# Designing an antibody against copper-exporting P-type ATPase A

The target is copper-exporting P-type ATPase A from Gammaproteobacteria.

Target sequence, possibly a single domain: MATIQLALLGLTCGGCVKKVKEALEQVNGVETVLVELDSAEINGTASTEDLIEAIETAGFEAQIK

Starting antibody Fv, numbered sequentially along each chain: VH: EVHLVESGGALVKPGGSLKLSCAASGFDLSKYPMSWVRQTPDKRLEWVATIFGGDDDIYYPDSVKGQFTISRDNAKNTLYLQMSSLKSEDTAMYYCSIAITAAEKYWGQGTSVTVSS VL: DVLMTQTPLSLPVSLGDQASISCKSSQSLVDEDGNKFLEWYLQKPGQSPKLLVYKVSNRASGVPDRFSGSGSGTDFTLKISRVEAEDLGTYYCFQGLYDPFAFGGGTKLEIK

All structures and binding changes described here are computed predictions, with no measurement to confirm them.

## Step 1

Can tyrosine in place of heavy Phe52, with glycine in place of light Tyr54, be regarded as beneficial for engaging the target?

Result: No, the pair is predicted to be inconsequential, and the starting design remains the current lead. Heavy Tyr52 keeps the packing against target Cys13 and Cys16 and adds Phe60, while light Gly54 gives up a faint contact with target Asp38. Elsewhere, heavy Lys31 loses its salt bridge to target Glu61, so gains and losses may cancel.

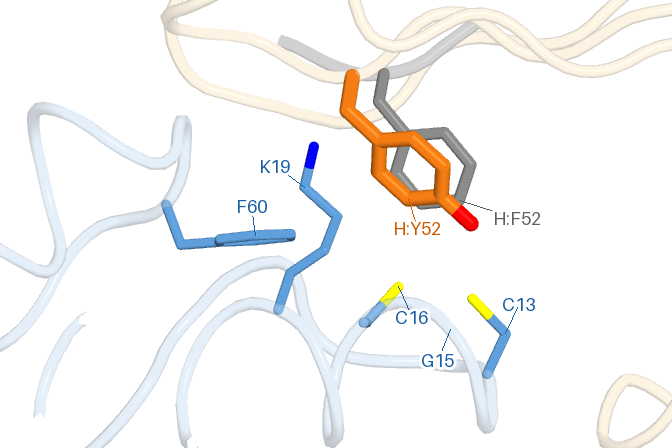
Tyrosine (orange) in place of heavy Phe52 (gray), with target Cys13, Cys16 and Phe60 among the residues in blue. Here and below, any dashes link polar atoms that lie close in one sampled model; the text follows the consensus of the predictions, so the two can differ.

## Step 2

True or false: with proline in place of heavy Gly53 and asparagine in place of light Gly96, the antibody should bind less tightly than the current lead.

Result: False; it is predicted to bind more tightly, and both replacements are kept. Heavy Gly53 only grazes target Gly59, whereas proline rests against Gly59 and Phe60. Light Asn96 retains the backbone hydrogen bond with target Gly14, adds a hydrogen bond to the Thr12 backbone and packs against Cys13. Either side chain may help by filling space that glycine leaves empty.

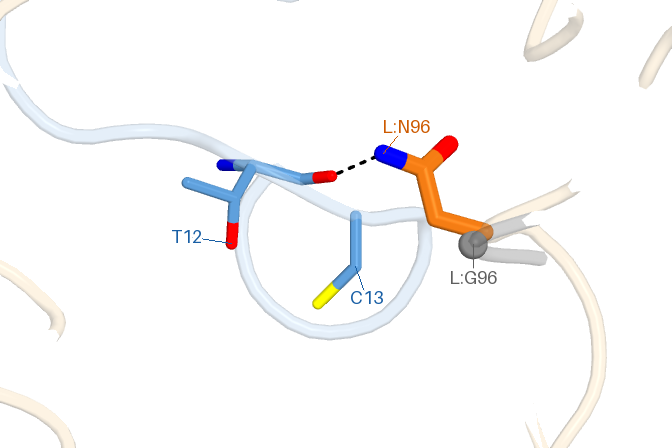
Asparagine in place of light Gly96, with target Thr12 and Cys13.

## Step 3

Relative to the current lead, would arginine in place of heavy Lys31 be expected to raise or lower binding?

Result: Neither; predicted binding is about unchanged, so lysine stays. In this lead, lysine only brushes target Gly59 and Glu61, while arginine forms a salt bridge with Glu61. Such a bridge may bring little net gain when water competes for the charges.

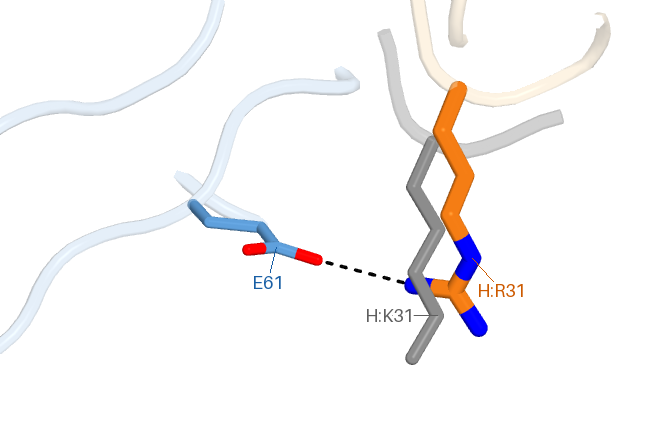
Arginine in place of heavy Lys31, with target Glu61.

## Step 4

Should a variant with only tyrosine in place of heavy Phe52 bind worse than the current lead?

Result: No, it is predicted to bind about the same, and the lead stands. Both rings lie against target Cys13 and Cys16, and the added hydroxyl finds no steady partner.

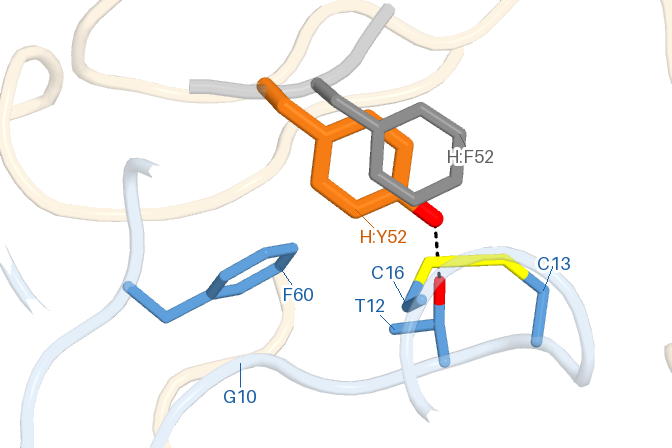
Tyrosine in place of heavy Phe52, with target Cys13, Cys16 and Phe60.

## Step 5

Can tyrosine in place of both heavy Phe52 and light Asp33 be regarded as beneficial?

Result: Yes, the pair is predicted to improve binding and is carried forward. Light Asp33 forms a salt bridge with target Lys21 and touches Leu34; tyrosine trades the bridge for broader packing across Val17, Lys21, Leu34 and Val35. Heavy Tyr52 now reaches target Gly15 and Lys19 as well as both cysteines. Since it changes little alone, the gain plausibly depends on light Tyr33 covering a largely nonpolar patch, though the two may cooperate.

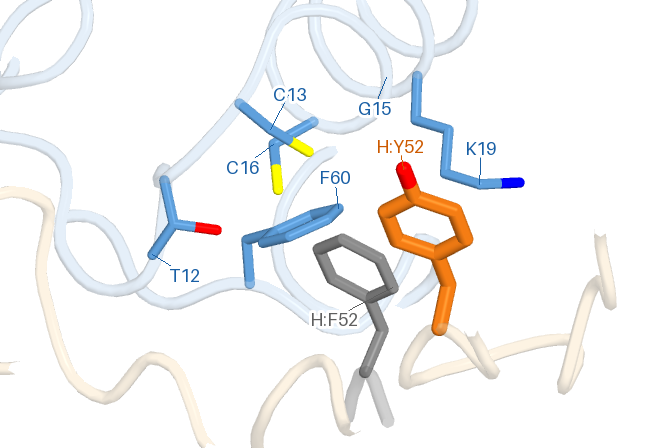
Tyrosine in place of heavy Phe52, with target Cys13, Gly15, Cys16 and Lys19.

## Step 6

True or false: leucine in place of heavy Tyr59 should make binding less tight than in the current lead.

Result: True, predicted binding is far weaker, and tyrosine stays. It only grazes target Lys19, and leucine has no lasting target contact. That small difference does not explain so large a drop.

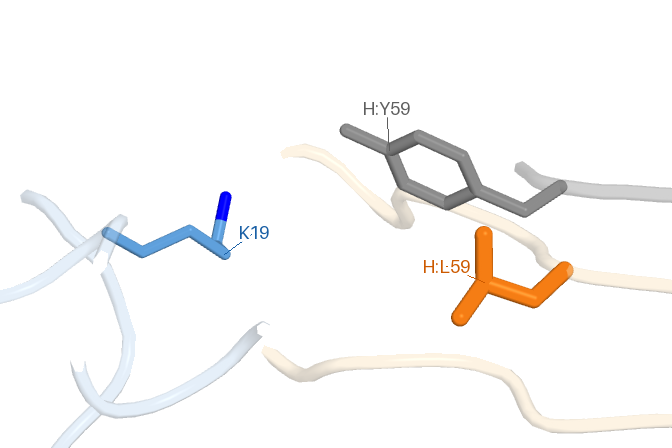
Leucine in place of heavy Tyr59, with target Lys19.

## Step 7

Would histidine in place of heavy Tyr52, with isoleucine in place of light Phe37, be expected to raise or lower binding?

Result: Lower it greatly, by prediction, so the lead is unchanged. In the lead, both aromatic rings meet target Cys13, and light Phe37 also covers target Gly14 and Leu37. The variant cannot be placed reliably on the target, so its contacts are unknown. Smaller side chains may cover this surface poorly, but neither replacement can be blamed alone.

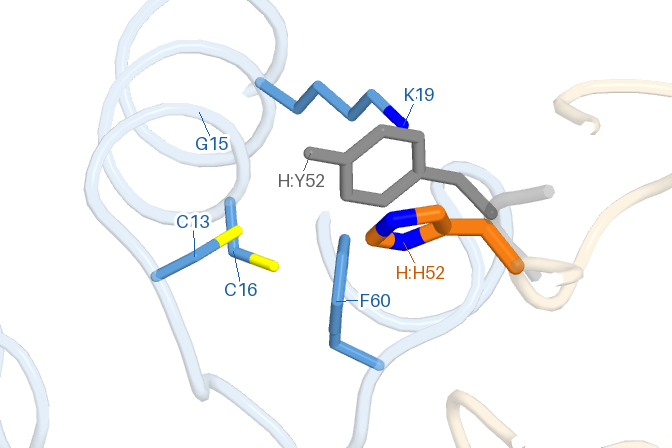
Histidine in place of heavy Tyr52, with target Cys13, Gly15, Cys16 and Lys19.

## Step 8

Should a variant with glycine in place of heavy Ala102 and isoleucine in place of light Asp31 bind worse than the current lead?

Result: Yes, it is predicted to bind worse and is dropped. Glycine loses a marginal contact with target Leu37, and isoleucine loses one with target Val17. Nearby, light Tyr33 stops packing against target Val17, Lys21 and Val35, which suggests an indirect cost.

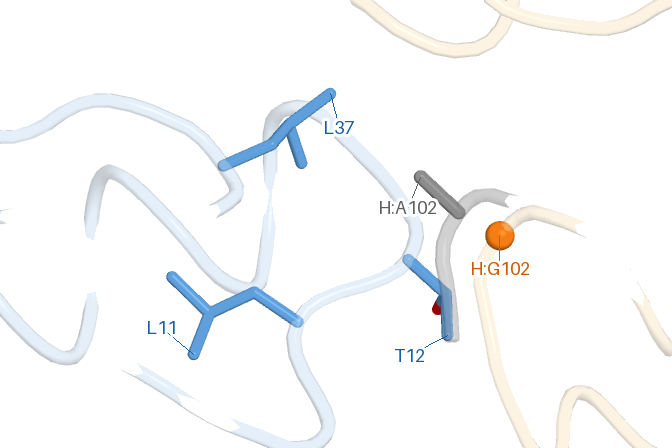
Glycine in place of heavy Ala102, with target Leu11, Thr12 and Leu37.

## Step 9

Can glutamine in place of heavy Ala99, with aspartate in place of light Asn35, be considered beneficial?

Result: No, the pair is predicted to be highly detrimental and is not kept. In the lead, heavy Ala99 sits against target Thr12, and light Asn35 hydrogen-bonds to the backbone of target Val35 and Leu37. No dependable bound structure emerges for the variant. Glutamine may crowd its site, while aspartate lacks asparagine's side-chain hydrogen-bond donor and may repel target Glu36.

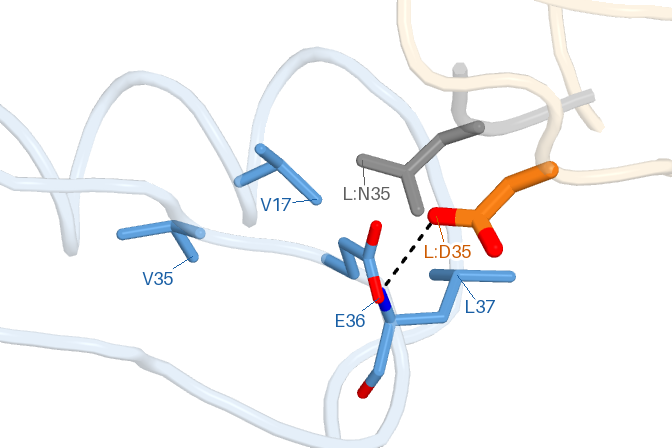
Aspartate in place of light Asn35, with target Val35, Glu36 and Leu37.

## Step 10

True or false: with alanine in place of heavy Asp55, the antibody should bind less tightly than the current lead.

Result: True, modelled binding is weaker, so aspartate stays. Its salt bridge with target Lys19 disappears, and alanine offers no steady contact in return. This charge pair appears to be useful.

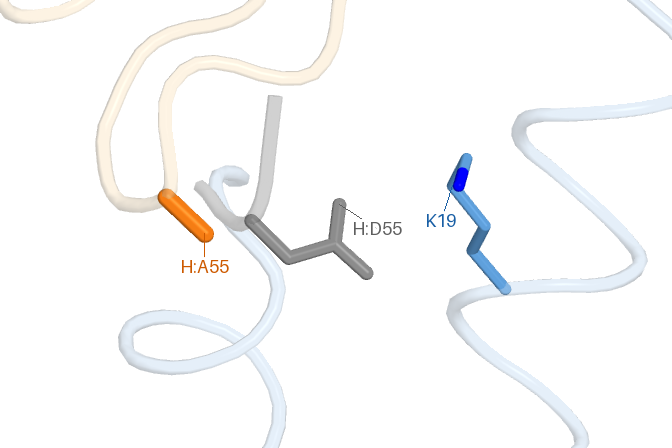
Alanine in place of heavy Asp55, with target Lys19.

## Step 11

Relative to the current lead, would leucine in place of light Asn35 raise or lower binding?

Result: It is expected to lower it sharply, and the lead stands. The variant's position on the target is uncertain. Leucine is close to asparagine in size, but its side chain cannot hydrogen-bond to the backbone of target Val35 and Leu37, so bulk alone seems insufficient.

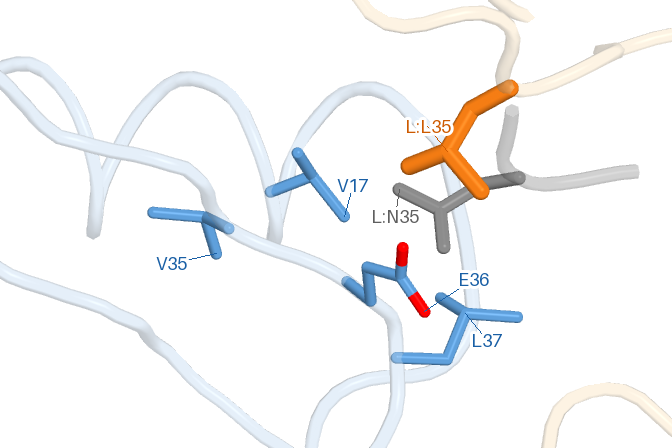
Leucine in place of light Asn35, with target Val35, Glu36 and Leu37.

## Step 12

Should a variant with proline in place of heavy Ala102 bind worse than the current lead?

Result: No, it is predicted to bind better and becomes the lead. Alanine only skims target Leu11, Thr12 and Leu37, whereas proline packs against Leu37. Its nonpolar ring suits that side chain and may also stiffen the third heavy-chain binding loop.

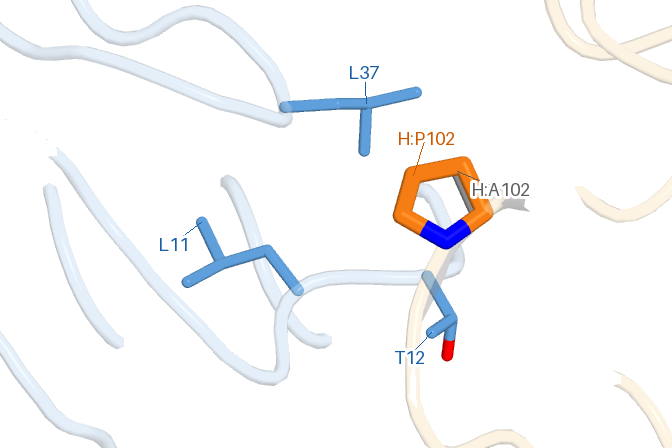
Proline in place of heavy Ala102, with target Leu11, Thr12 and Leu37.

## Step 13

Can tryptophan in place of heavy Tyr52 be regarded as beneficial?

Result: No, it is predicted to be detrimental, and tyrosine stays. Both rings contact target Cys13, Gly15, Cys16 and Lys19, so the contacts do not explain the loss. The larger ring may fit less comfortably.

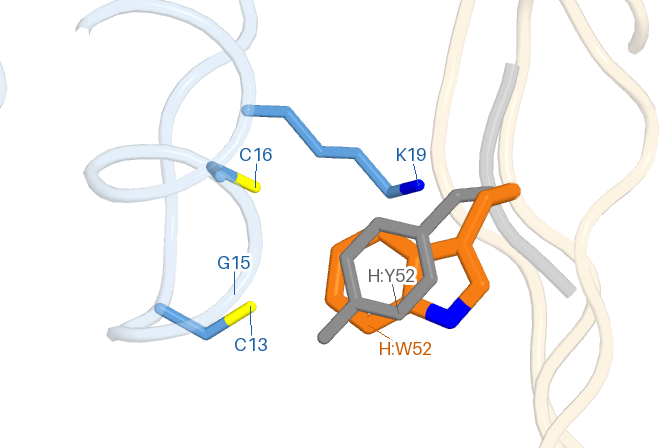
Tryptophan in place of heavy Tyr52, with target Cys13, Gly15, Cys16 and Lys19.

## Step 14

True or false: alanine in place of light Asn35 should make binding less tight than in the current lead.

Result: True, computed binding is far weaker, and asparagine stays. The variant yields no trustworthy bound arrangement. Small and large nonpolar replacements both fare badly here, pointing to the importance of asparagine's hydrogen bonds to target Val35 and Leu37.

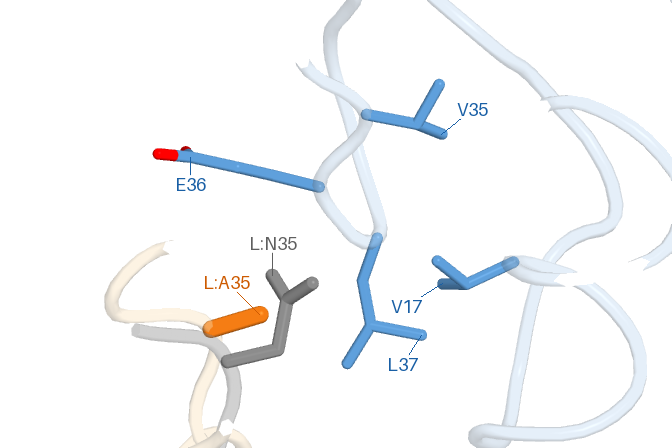
Alanine in place of light Asn35, with target Val35, Glu36 and Leu37.

## Step 15

Would valine in place of light Ala60, with lysine in place of light Leu97, be expected to raise or lower binding?

Result: Raise it, according to the prediction, and both join the current lead. Light position 60 has no steady target contact either way. Lysine brushes target Gly14 and Gly15, where leucine brushes only Gly14. These contacts neither explain the gain nor show which replacement supplies it.

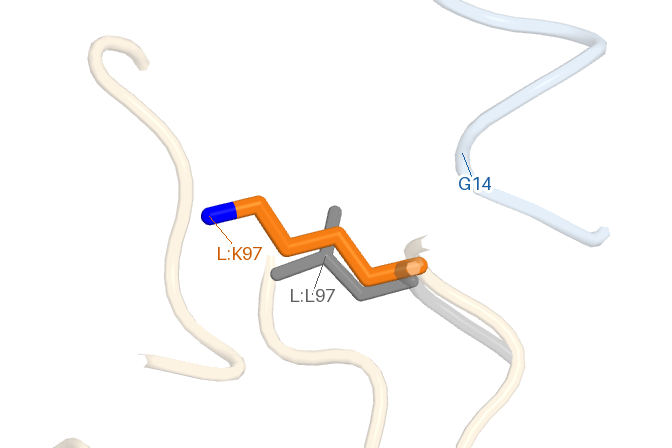
Lysine in place of light Leu97, with target Gly14.

## Step 16

Should a variant with asparagine in place of heavy Gly54 bind worse than the current lead?

Result: Yes, it is predicted to bind far worse, so glycine stays. Glycine lightly touches target Thr57, Ala58 and Gly59, and asparagine gains a hydrogen bond to the Thr57 backbone. Among other shifts, however, heavy Pro53 loses its packing against target Phe60, and heavy Lys31 loses a salt bridge it makes with target Glu61 in this lead. The loop may need glycine's small size or backbone freedom.

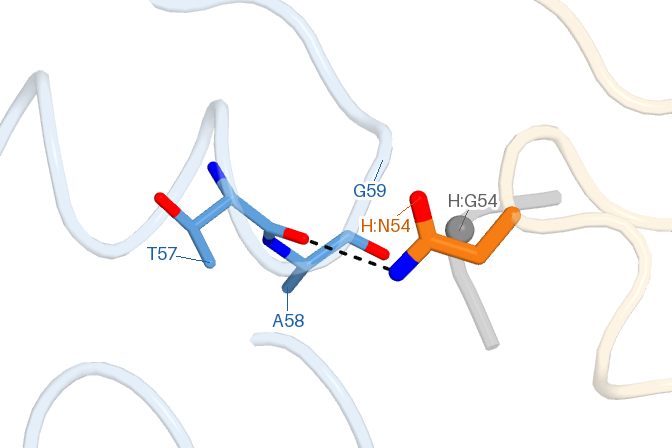
Asparagine in place of heavy Gly54, with target Thr57, Ala58 and Gly59.

## Step 17

Can leucine in place of heavy Pro33 be considered beneficial?

Result: Yes, it is predicted to improve binding and is kept. Proline grazes target Gly10, Thr12 and Cys16, while leucine grazes Thr12, Cys13 and Cys16. A better nonpolar fit near the cysteines is possible, but such faint contacts leave the cause open.

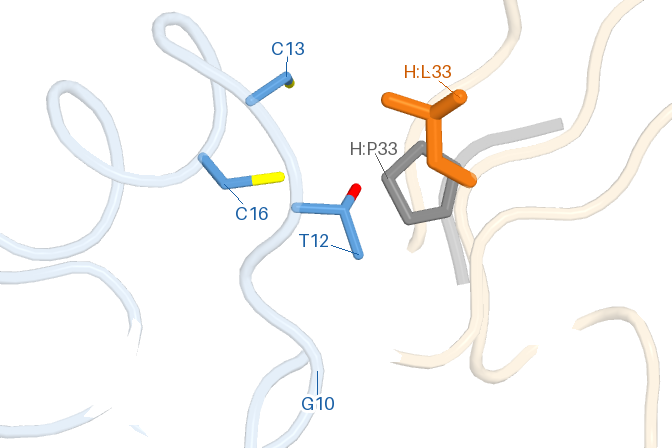
Leucine in place of heavy Pro33, with target Gly10, Thr12, Cys13 and Cys16.

## What this target wants from a binder

The best design carries heavy Leu33, Tyr52, Pro53 and Pro102 with light Tyr33, Val60, Asn96 and Lys97. It is predicted to bind far better than the starting antibody, and its interface is modelled with confidence.

Final sequence: VH: EVHLVESGGALVKPGGSLKLSCAASGFDLSKYLMSWVRQTPDKRLEWVATIYPGDDDIYYPDSVKGQFTISRDNAKNTLYLQMSSLKSEDTAMYYCSIAITPAEKYWGQGTSVTVSS VL: DVLMTQTPLSLPVSLGDQASISCKSSQSLVDEYGNKFLEWYLQKPGQSPKLLVYKVSNRVSGVPDRFSGSGSGTDFTLKISRVEAEDLGTYYCFQNKYDPFAFGGGTKLEIK

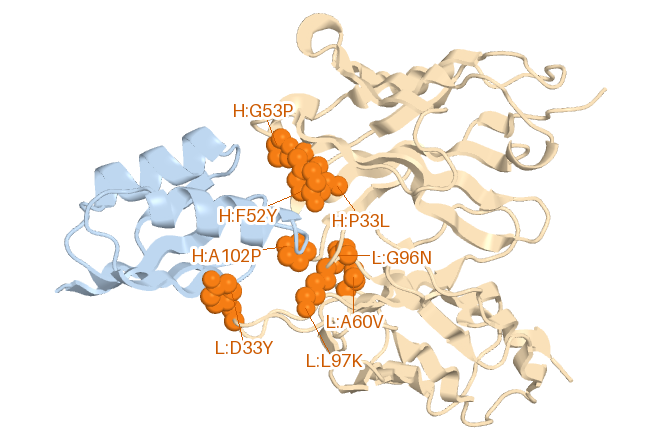
The final complex, with the target pale blue, the antibody pale orange and side chains that differ from the start as orange spheres.

The predictions favor aromatic rings around target Cys13, supplied by heavy Tyr52 and light Phe37 and Phe101. They also favor compact nonpolar residues nearby, with heavy Pro53 against target Phe60, heavy Ala99 against target Thr12 and heavy Pro102 against target Leu37. The broad ring of light Tyr33 covers target Val17, Lys21, Leu34 and Val35.

For polar contacts, they favor amides that reach the target's backbone: light Asn35 at target Val35 and Leu37, and light Asn96 at target Thr12. Acidic heavy Asp55 and Asp57 pair with target Lys19, and basic heavy Lys31 pairs with target Glu61.

They disfavor replacing light Asn35, removing the charge of heavy Asp55, enlarging heavy Tyr52 to tryptophan, and putting asparagine in place of heavy Gly54 or leucine in place of heavy Tyr59. Those last two positions hardly touch the target, so sparse contact does not mean that a residue is free to change.